Interviewer: The target is Beta-Ig-H3/fasciclin from Actinomycetes, possibly a single domain of it: MRRYAEQVPTGAGSVEGMALDPVAVAASNNPILTTLTAAVSGKLNPKVDLVDTLNGGEFTVFAPVDEAFAKIDPATIETLKTDDALLSKILTYHVVPGQITPDMIAGTHATVQGGSVTVSGSGDALKVDDANVICGGVKTKNATVYLIDSVLMPK

The starting design is a 73-residue minibinder: DSHLSREEKIRAARQALVFYKIFRMLLRQMRDLIRRKGPGRPGAEEDEQFLQFFKRMARYNRRRYRRLQRLLQ

Predicted structure:
Amino acid sequence: MRRYAEQVPTGAGSVEGMALDPVAVAASNNPILTTLTAAVSGKLNPKVDLVDTLNGGEFTVFAPVDEAFAKIDPATIETLKTDDALLSKILTYHVVPGQITPDMIAGTHATVQGGSVTVSGSGDALKVDDANVICGGVKTKNATVYLIDSVLMPK
Amino acid sequence: DSHLSREEKIRAARQALVFYKIFRMLLRQMRDLIRRKGPGRPGAEEDEQFLQFFKRMARYNRRRYRRLQRLLQ
């Protein structure tokens, strides 16, 4: 949390600003979540727009930062622009029903996609599968967000 | 469900509707994928398992939404 706050300026994209907005709006205001925002809002693939659904329910969201998306092979990113089933599968693998605080997040959780993710470690050393949590427990109006440094891939 | 407060019922109904919409989308996309790829390929059994899961989840959430709406009347 503290490292994230030092990197992000004040305003709508700050930790404090994110708490005021629904999760997809909060992500859209965050300067390191530009690729995720495009992916959920129909800008990467017009057939995949999850904004209203993500903002409408209660979720825990593992949010890959732009550096996480940069690790993905460019050919795969191009595929996601047309393969709506694959994009939706990947995105819903990052979403867990209900809001889970950092003191309860360790363990295995069923995702909306149907597969599970495993959260290991504690404190500043949390991992979701193989991804490191950069900043966890970020509150939005309807969701708890864990920023991660790699994109989670369904098995 | 019947023991929930009115506010809890409204929140639960909203949540159920959201899940229904997500699983309906996933179901449609998986049906299209299975149709395009055809039978007998690697991963076909897993795709069918996900199809049935999405169908069950969509049905469950639609039923729960309808039940909660009746209780709110």

Where do they meet?

Designer: Mostly along the binder's first helix, whose residues from Q15 to Q29 cover a target surface that includes T53, G56 to F59, S88 and T92. From the second helix, F50 and F53 reach the target's Q113 and G114 patch. All structures and binding effects here are inferred by computation rather than observed.

Interviewer: Each step is compared with the incumbent, the best design so far. True or false: F53D changes predicted binding very little.

Designer: False; it deteriorates sharply. Binder F53 rests against target G114, and the aspartate variant has no reliable pose. A small, charged group is probably a poor substitute for a ring covering the exposed backbone of a glycine.

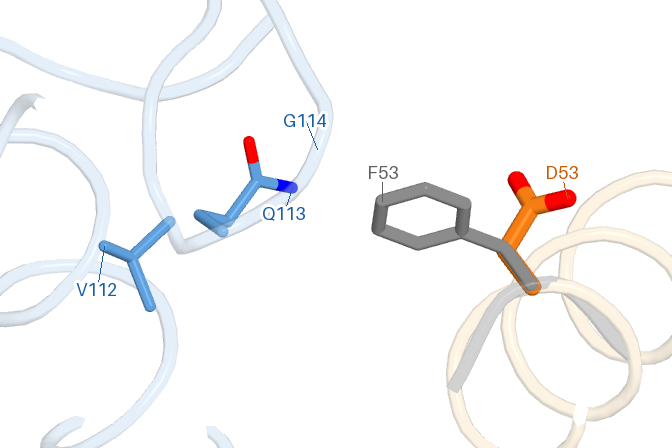
F53D laid onto the incumbent's pose near target V112, Q113 and G114, with the old side chain gray, the new one orange and target residues blue. In every panel, a dashed line is a polar contact in that particular model; the text goes by what most predictions agree on, which may be fewer bonds.

Interviewer: Assume V18S is introduced. Is binding predicted to drop?

Designer: Yes, steeply. On the first helix, V18 nestles against target T53, G56 and F59. With serine the binder cannot be placed confidently, perhaps because this smaller, unbranched side chain offers too little packing surface.

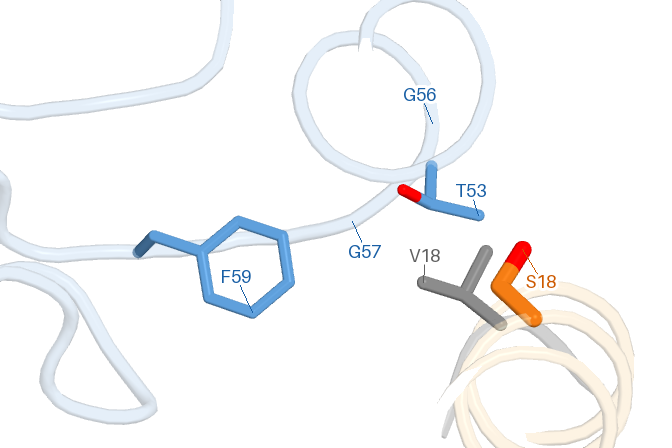
V18S overlaid on the incumbent's pose, with target T53, G56, G57 and F59.

Interviewer: Is predicted binding worse or better with R28K?

Designer: Far worse, and the pose becomes uncertain. R28, on the binder's first helix, has no consistent contact with the target, and lysine keeps its charge. The contacts don't explain this result.

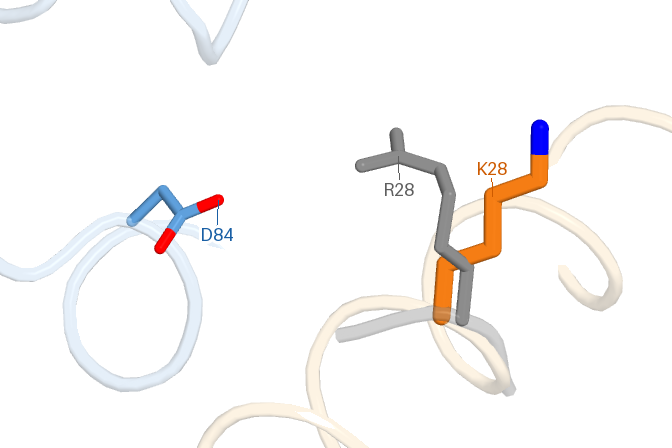
R28K superimposed on the incumbent's pose, with target D84.

Interviewer: Does K21I make this a weaker binder in the predictions?

Designer: Yes, much weaker. K21 on the first helix only grazes target T53, and the variant has no dependable pose. Isoleucine replaces a flexible, charged side chain with a stiff, nonpolar one, but so faint a contact leaves the cause unclear.

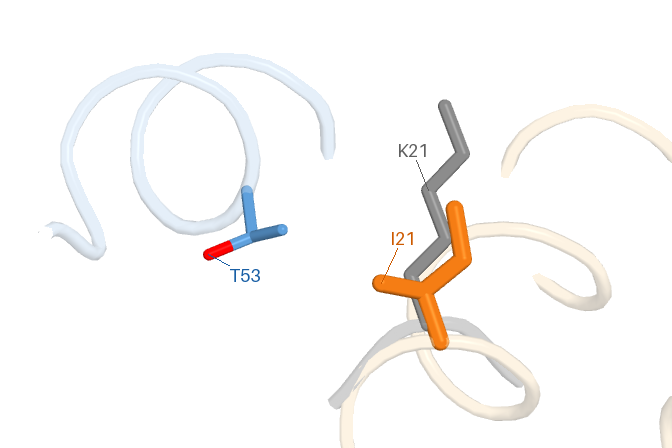
K21I laid onto the incumbent's pose beside target T53.

Interviewer: Would you assess whether V18L makes a better or a worse binder?

Designer: A far worse one, by prediction. Valine's fit against target T53, G56 and F59 gives way to an uncertain placement. Leucine is also hydrophobic, but it is longer and branches farther from the backbone, so shape seems to matter here.

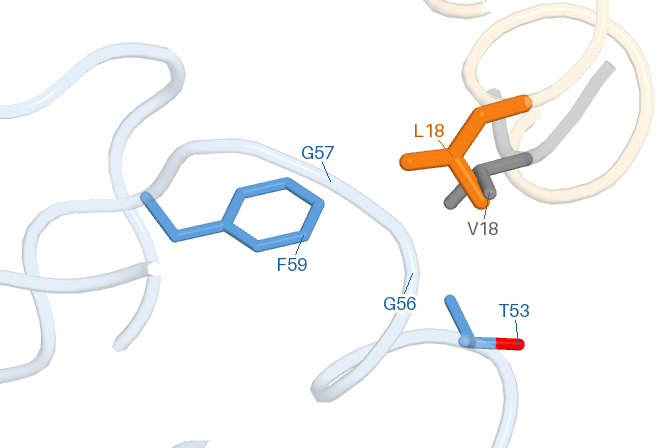
V18L with target T53, G56, G57 and F59.

Interviewer: True or false: Q29L leaves modelled binding about the same.

Designer: False; it falls a long way. Binder Q29, on the first helix, lies against target D84 and A85 and hydrogen-bonds to S88. Leucine's side chain cannot make that bond, which may be why no convincing complex emerges.

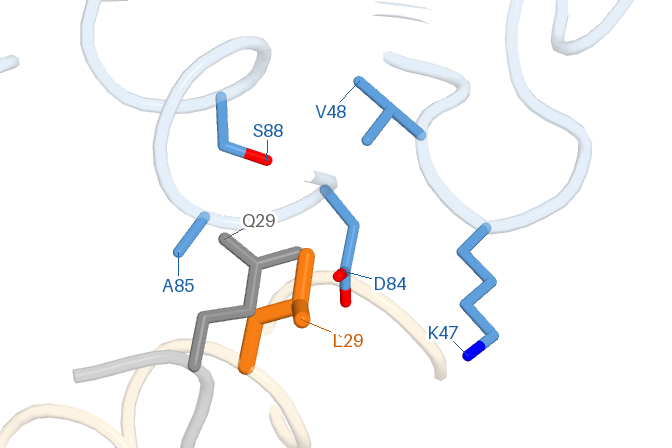
Q29L with target K47, V48, D84, A85 and S88.

Interviewer: Suppose M25Q is introduced. Is binding expected to drop?

Designer: Yes, heavily. M25 on the binder's first helix makes a nonpolar contact with target L50. Glutamine has similar reach, but its polar amide is presumably a poor partner for leucine. The variant's pose is unresolved.

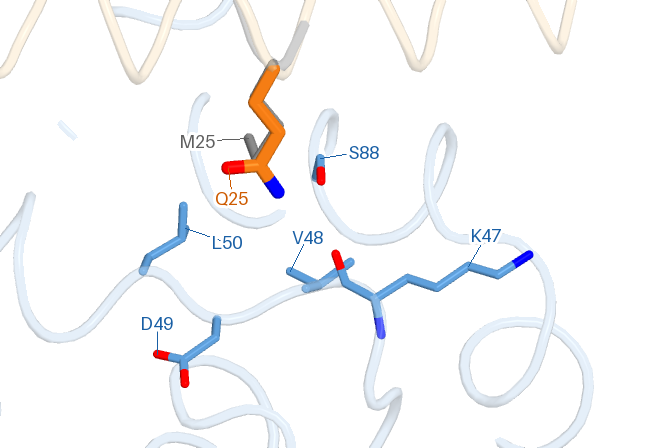
M25Q overlaid on the incumbent's pose, with target K47, V48, D49, L50 and S88.

Interviewer: Is computed binding worse or better with Q15L?

Designer: Much worse. Q15 on the first helix sits against target G57 and E58 and hydrogen-bonds to the E58 backbone. Leucine yields no trustworthy pose, plausibly because it leaves that backbone without its polar partner.

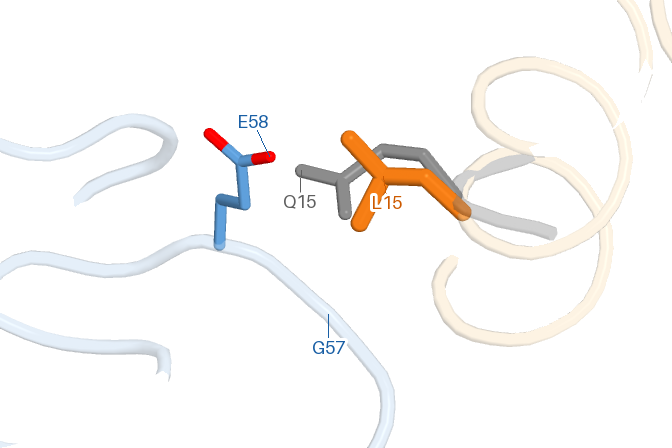
Q15L laid onto the incumbent's pose, with target G57 and E58.

Interviewer: Does R14S weaken predicted binding?

Designer: Yes, though less severely than the earlier mutations. R14 on the first helix just brushes target G56, and the serine variant cannot be positioned reliably. That contact explains little, although serine's lower preference for helices could contribute.

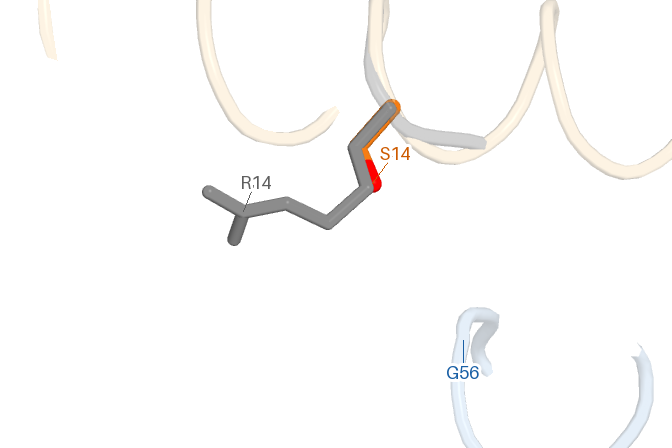
R14S beside target G56.

Interviewer: How do you assess I22H: a better binder or a worse one?

Designer: Far worse, as modelled. I22, in the middle of the first helix's binding face, leans on target T53. Histidine gives no clear pose; its flat, polar ring may not fit where a branched hydrocarbon does. The starting design remains the incumbent.

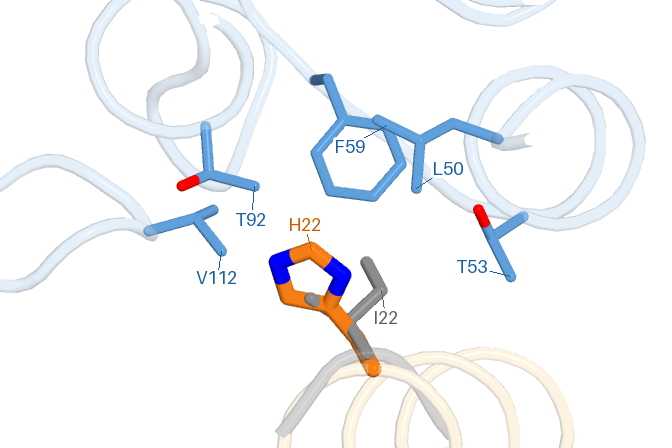
I22H superimposed on the incumbent's pose, with target L50, T53, F59, T92 and V112.

Interviewer: True or false: V18T changes predicted binding very little.

Designer: False; it improves, and V18T is carried forward. Threonine keeps valine's contacts with target T53, G56 and F59, adds G57, and hydrogen-bonds to the G56 backbone. Like valine, it branches at the first side-chain carbon. Serine has the hydroxyl without that branch, and leucine has neither, which suggests that the hydroxyl helps when the compact, branched shape is preserved.

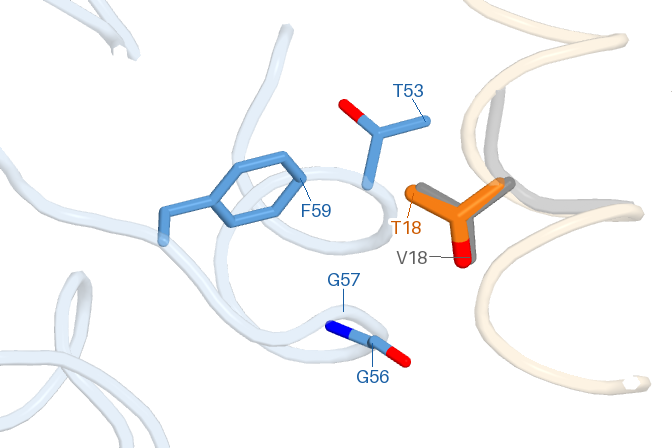
V18T with target T53, G56, G57 and F59.

Interviewer: Assume I22L is added to this incumbent. Is binding predicted to drop?

Designer: Yes, greatly. Binder I22 now touches both target T53 and F59, whereas leucine leaves the placement in doubt. The two side chains have the same atoms, so the position of the branch is the likely issue.

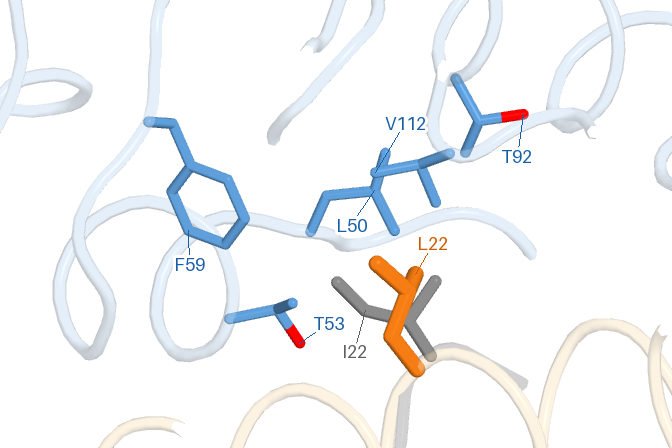
I22L with target L50, T53, F59, T92 and V112.

Interviewer: Is modelled binding worse or better with F54L?

Designer: Far worse, with no credible pose. F54 on the second helix scarcely reaches target Q113, too little to explain the loss. The ring might help hold the binder's helices together, but that is conjecture.

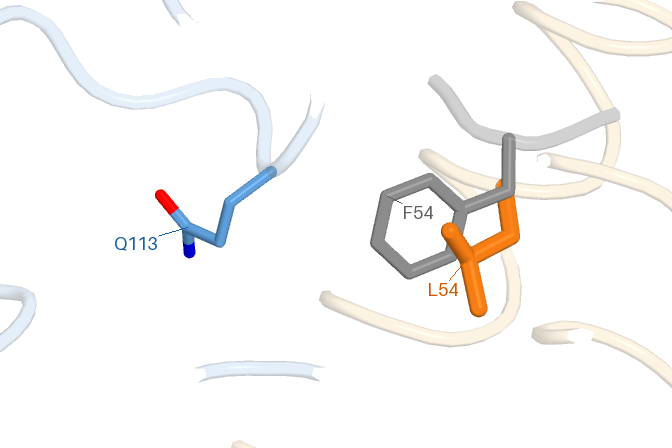
F54L beside target Q113.

Interviewer: Is L26Y expected to make this a weaker binder?

Designer: Yes, much weaker. L26 on the first helix fits against target S88 and T92. Tyrosine's longer, rigid ring and hydroxyl may be hard to accommodate there, though the variant's pose is too uncertain to show a clash.

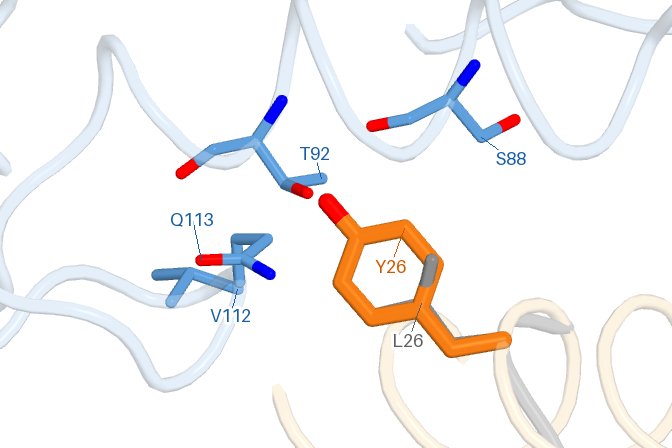
L26Y overlaid on the incumbent's pose, with target S88, T92, V112 and Q113.

Interviewer: Would you judge whether F50Q gives a better or a worse binder?

Designer: A far better one, by prediction. On the incumbent's second helix, F50 simply rests on target Q113. Glutamine instead hydrogen-bonds to both the backbone and the side chain of Q113. Its amide can donate and accept hydrogen bonds, which probably suits this polar spot better than a ring does. The incumbent becomes V18T+F50Q.

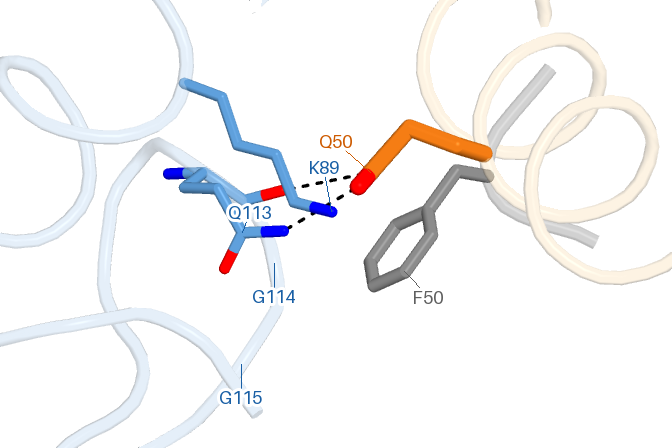
F50Q with target K89, Q113, G114 and G115.

Interviewer: True or false: F19L makes little difference to computed binding.

Designer: False; it improves, so F19L is kept. F19 on the first helix contacts target F59 and P97. Leucine retains only F59, while binder F53 gains a contact with target Q113. The smaller hydrophobic side chain may let the binder settle more favorably, even at the cost of a local contact.

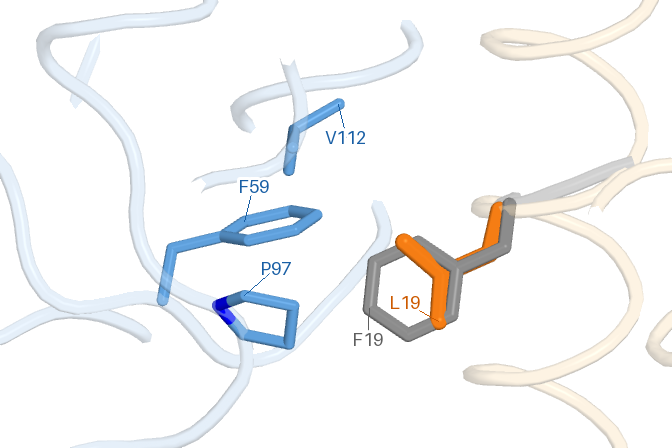
F19L with target F59, P97 and V112.

Interviewer: Suppose F53L is introduced. Is binding predicted to drop?

Designer: Yes, it is predicted to drop. Binder F53 now covers target Q113 and G114, and leucine only skims them. Together with the aspartate result, this suggests that the position benefits from the ring's breadth and reach.

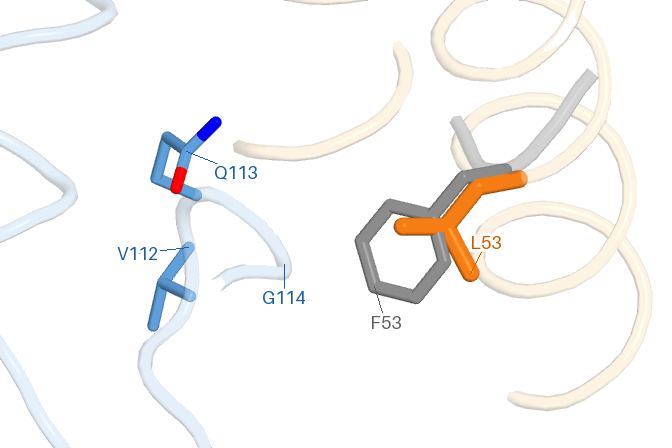
F53L with target V112, Q113 and G114.

Interviewer: Is predicted binding worse or better with I22F?

Designer: Far worse. The ring keeps isoleucine's contacts with target T53 and F59 and adds L54, T92 and V112. Elsewhere, binder L19 reaches target P97 and binder R36 forms a salt bridge with target D84. However, binder L26 loses target S88, and binder Q29 loses target A85. The bulk seems to shift how the helix sits, and the new contacts apparently do not compensate.

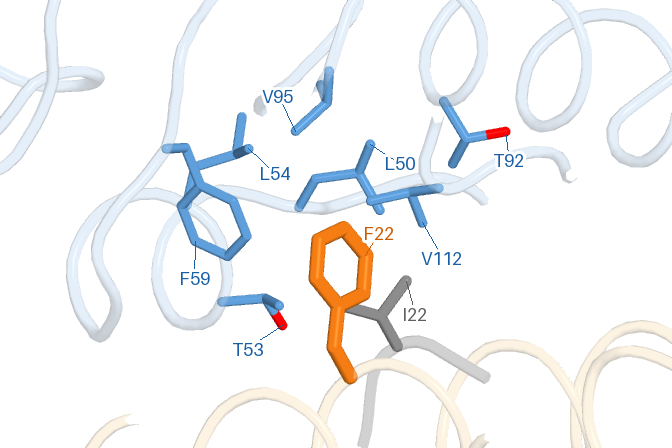
I22F with target L50, T53, L54, F59, T92, V95 and V112.

Interviewer: Which design comes out best overall?

Designer: V18T+F19L+F50Q, which has a confidently modelled interface and is predicted to bind far better than the start. Its sequence is: DSHLSREEKIRAARQALTLYKIFRMLLRQMRDLIRRKGPGRPGAEEDEQQLQFFKRMARYNRRRYRRLQRLLQ

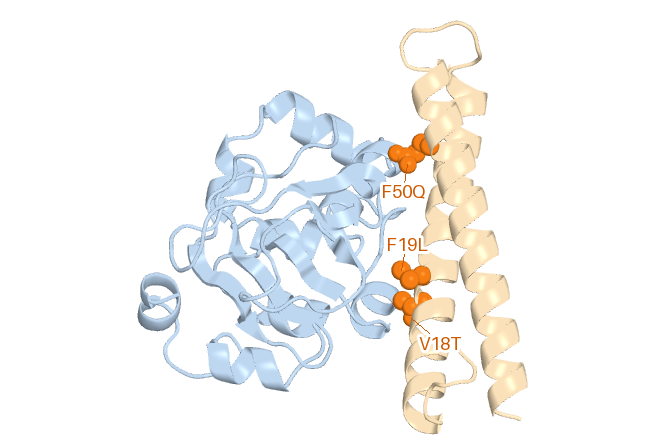
The whole final complex, with the target pale blue, the binder pale orange and the side chains that differ from the start as orange spheres.

Interviewer: What does this target want from a binder?

Designer: The predictions favor a helix with a closely fitted nonpolar middle and polar groups at both ends of its binding face. In the middle, binder L19 meets target F59, I22 meets T53 and F59, F23 meets V112, M25 meets L50, and L26 meets S88 and T92. At one end, binder Q15 and T18 hydrogen-bond to the target backbone at E58 and G56, and binder R11 forms a salt bridge with E58. At the other, binder Q29 bonds to target S88, while binder L33 rests on target A85. Binder R11, F23 and L33 are never varied, so their roles rest on modelled contacts alone.

On the second helix, the predictions favor an amide at position 50 to pair with target Q113, and an aromatic ring at 53 over Q113 and G114.

They disfavor leucine in place of the binder's glutamines at 15 and 29, a polar side chain at 25, extra bulk at 26 and smaller residues at 53. Positions 18 and 22 appear to need branching next to the backbone, with threonine and isoleucine the best of those compared. The predictions also favor keeping binder R14, K21, R28 and F54: a residue that hardly meets the target is not necessarily free to change.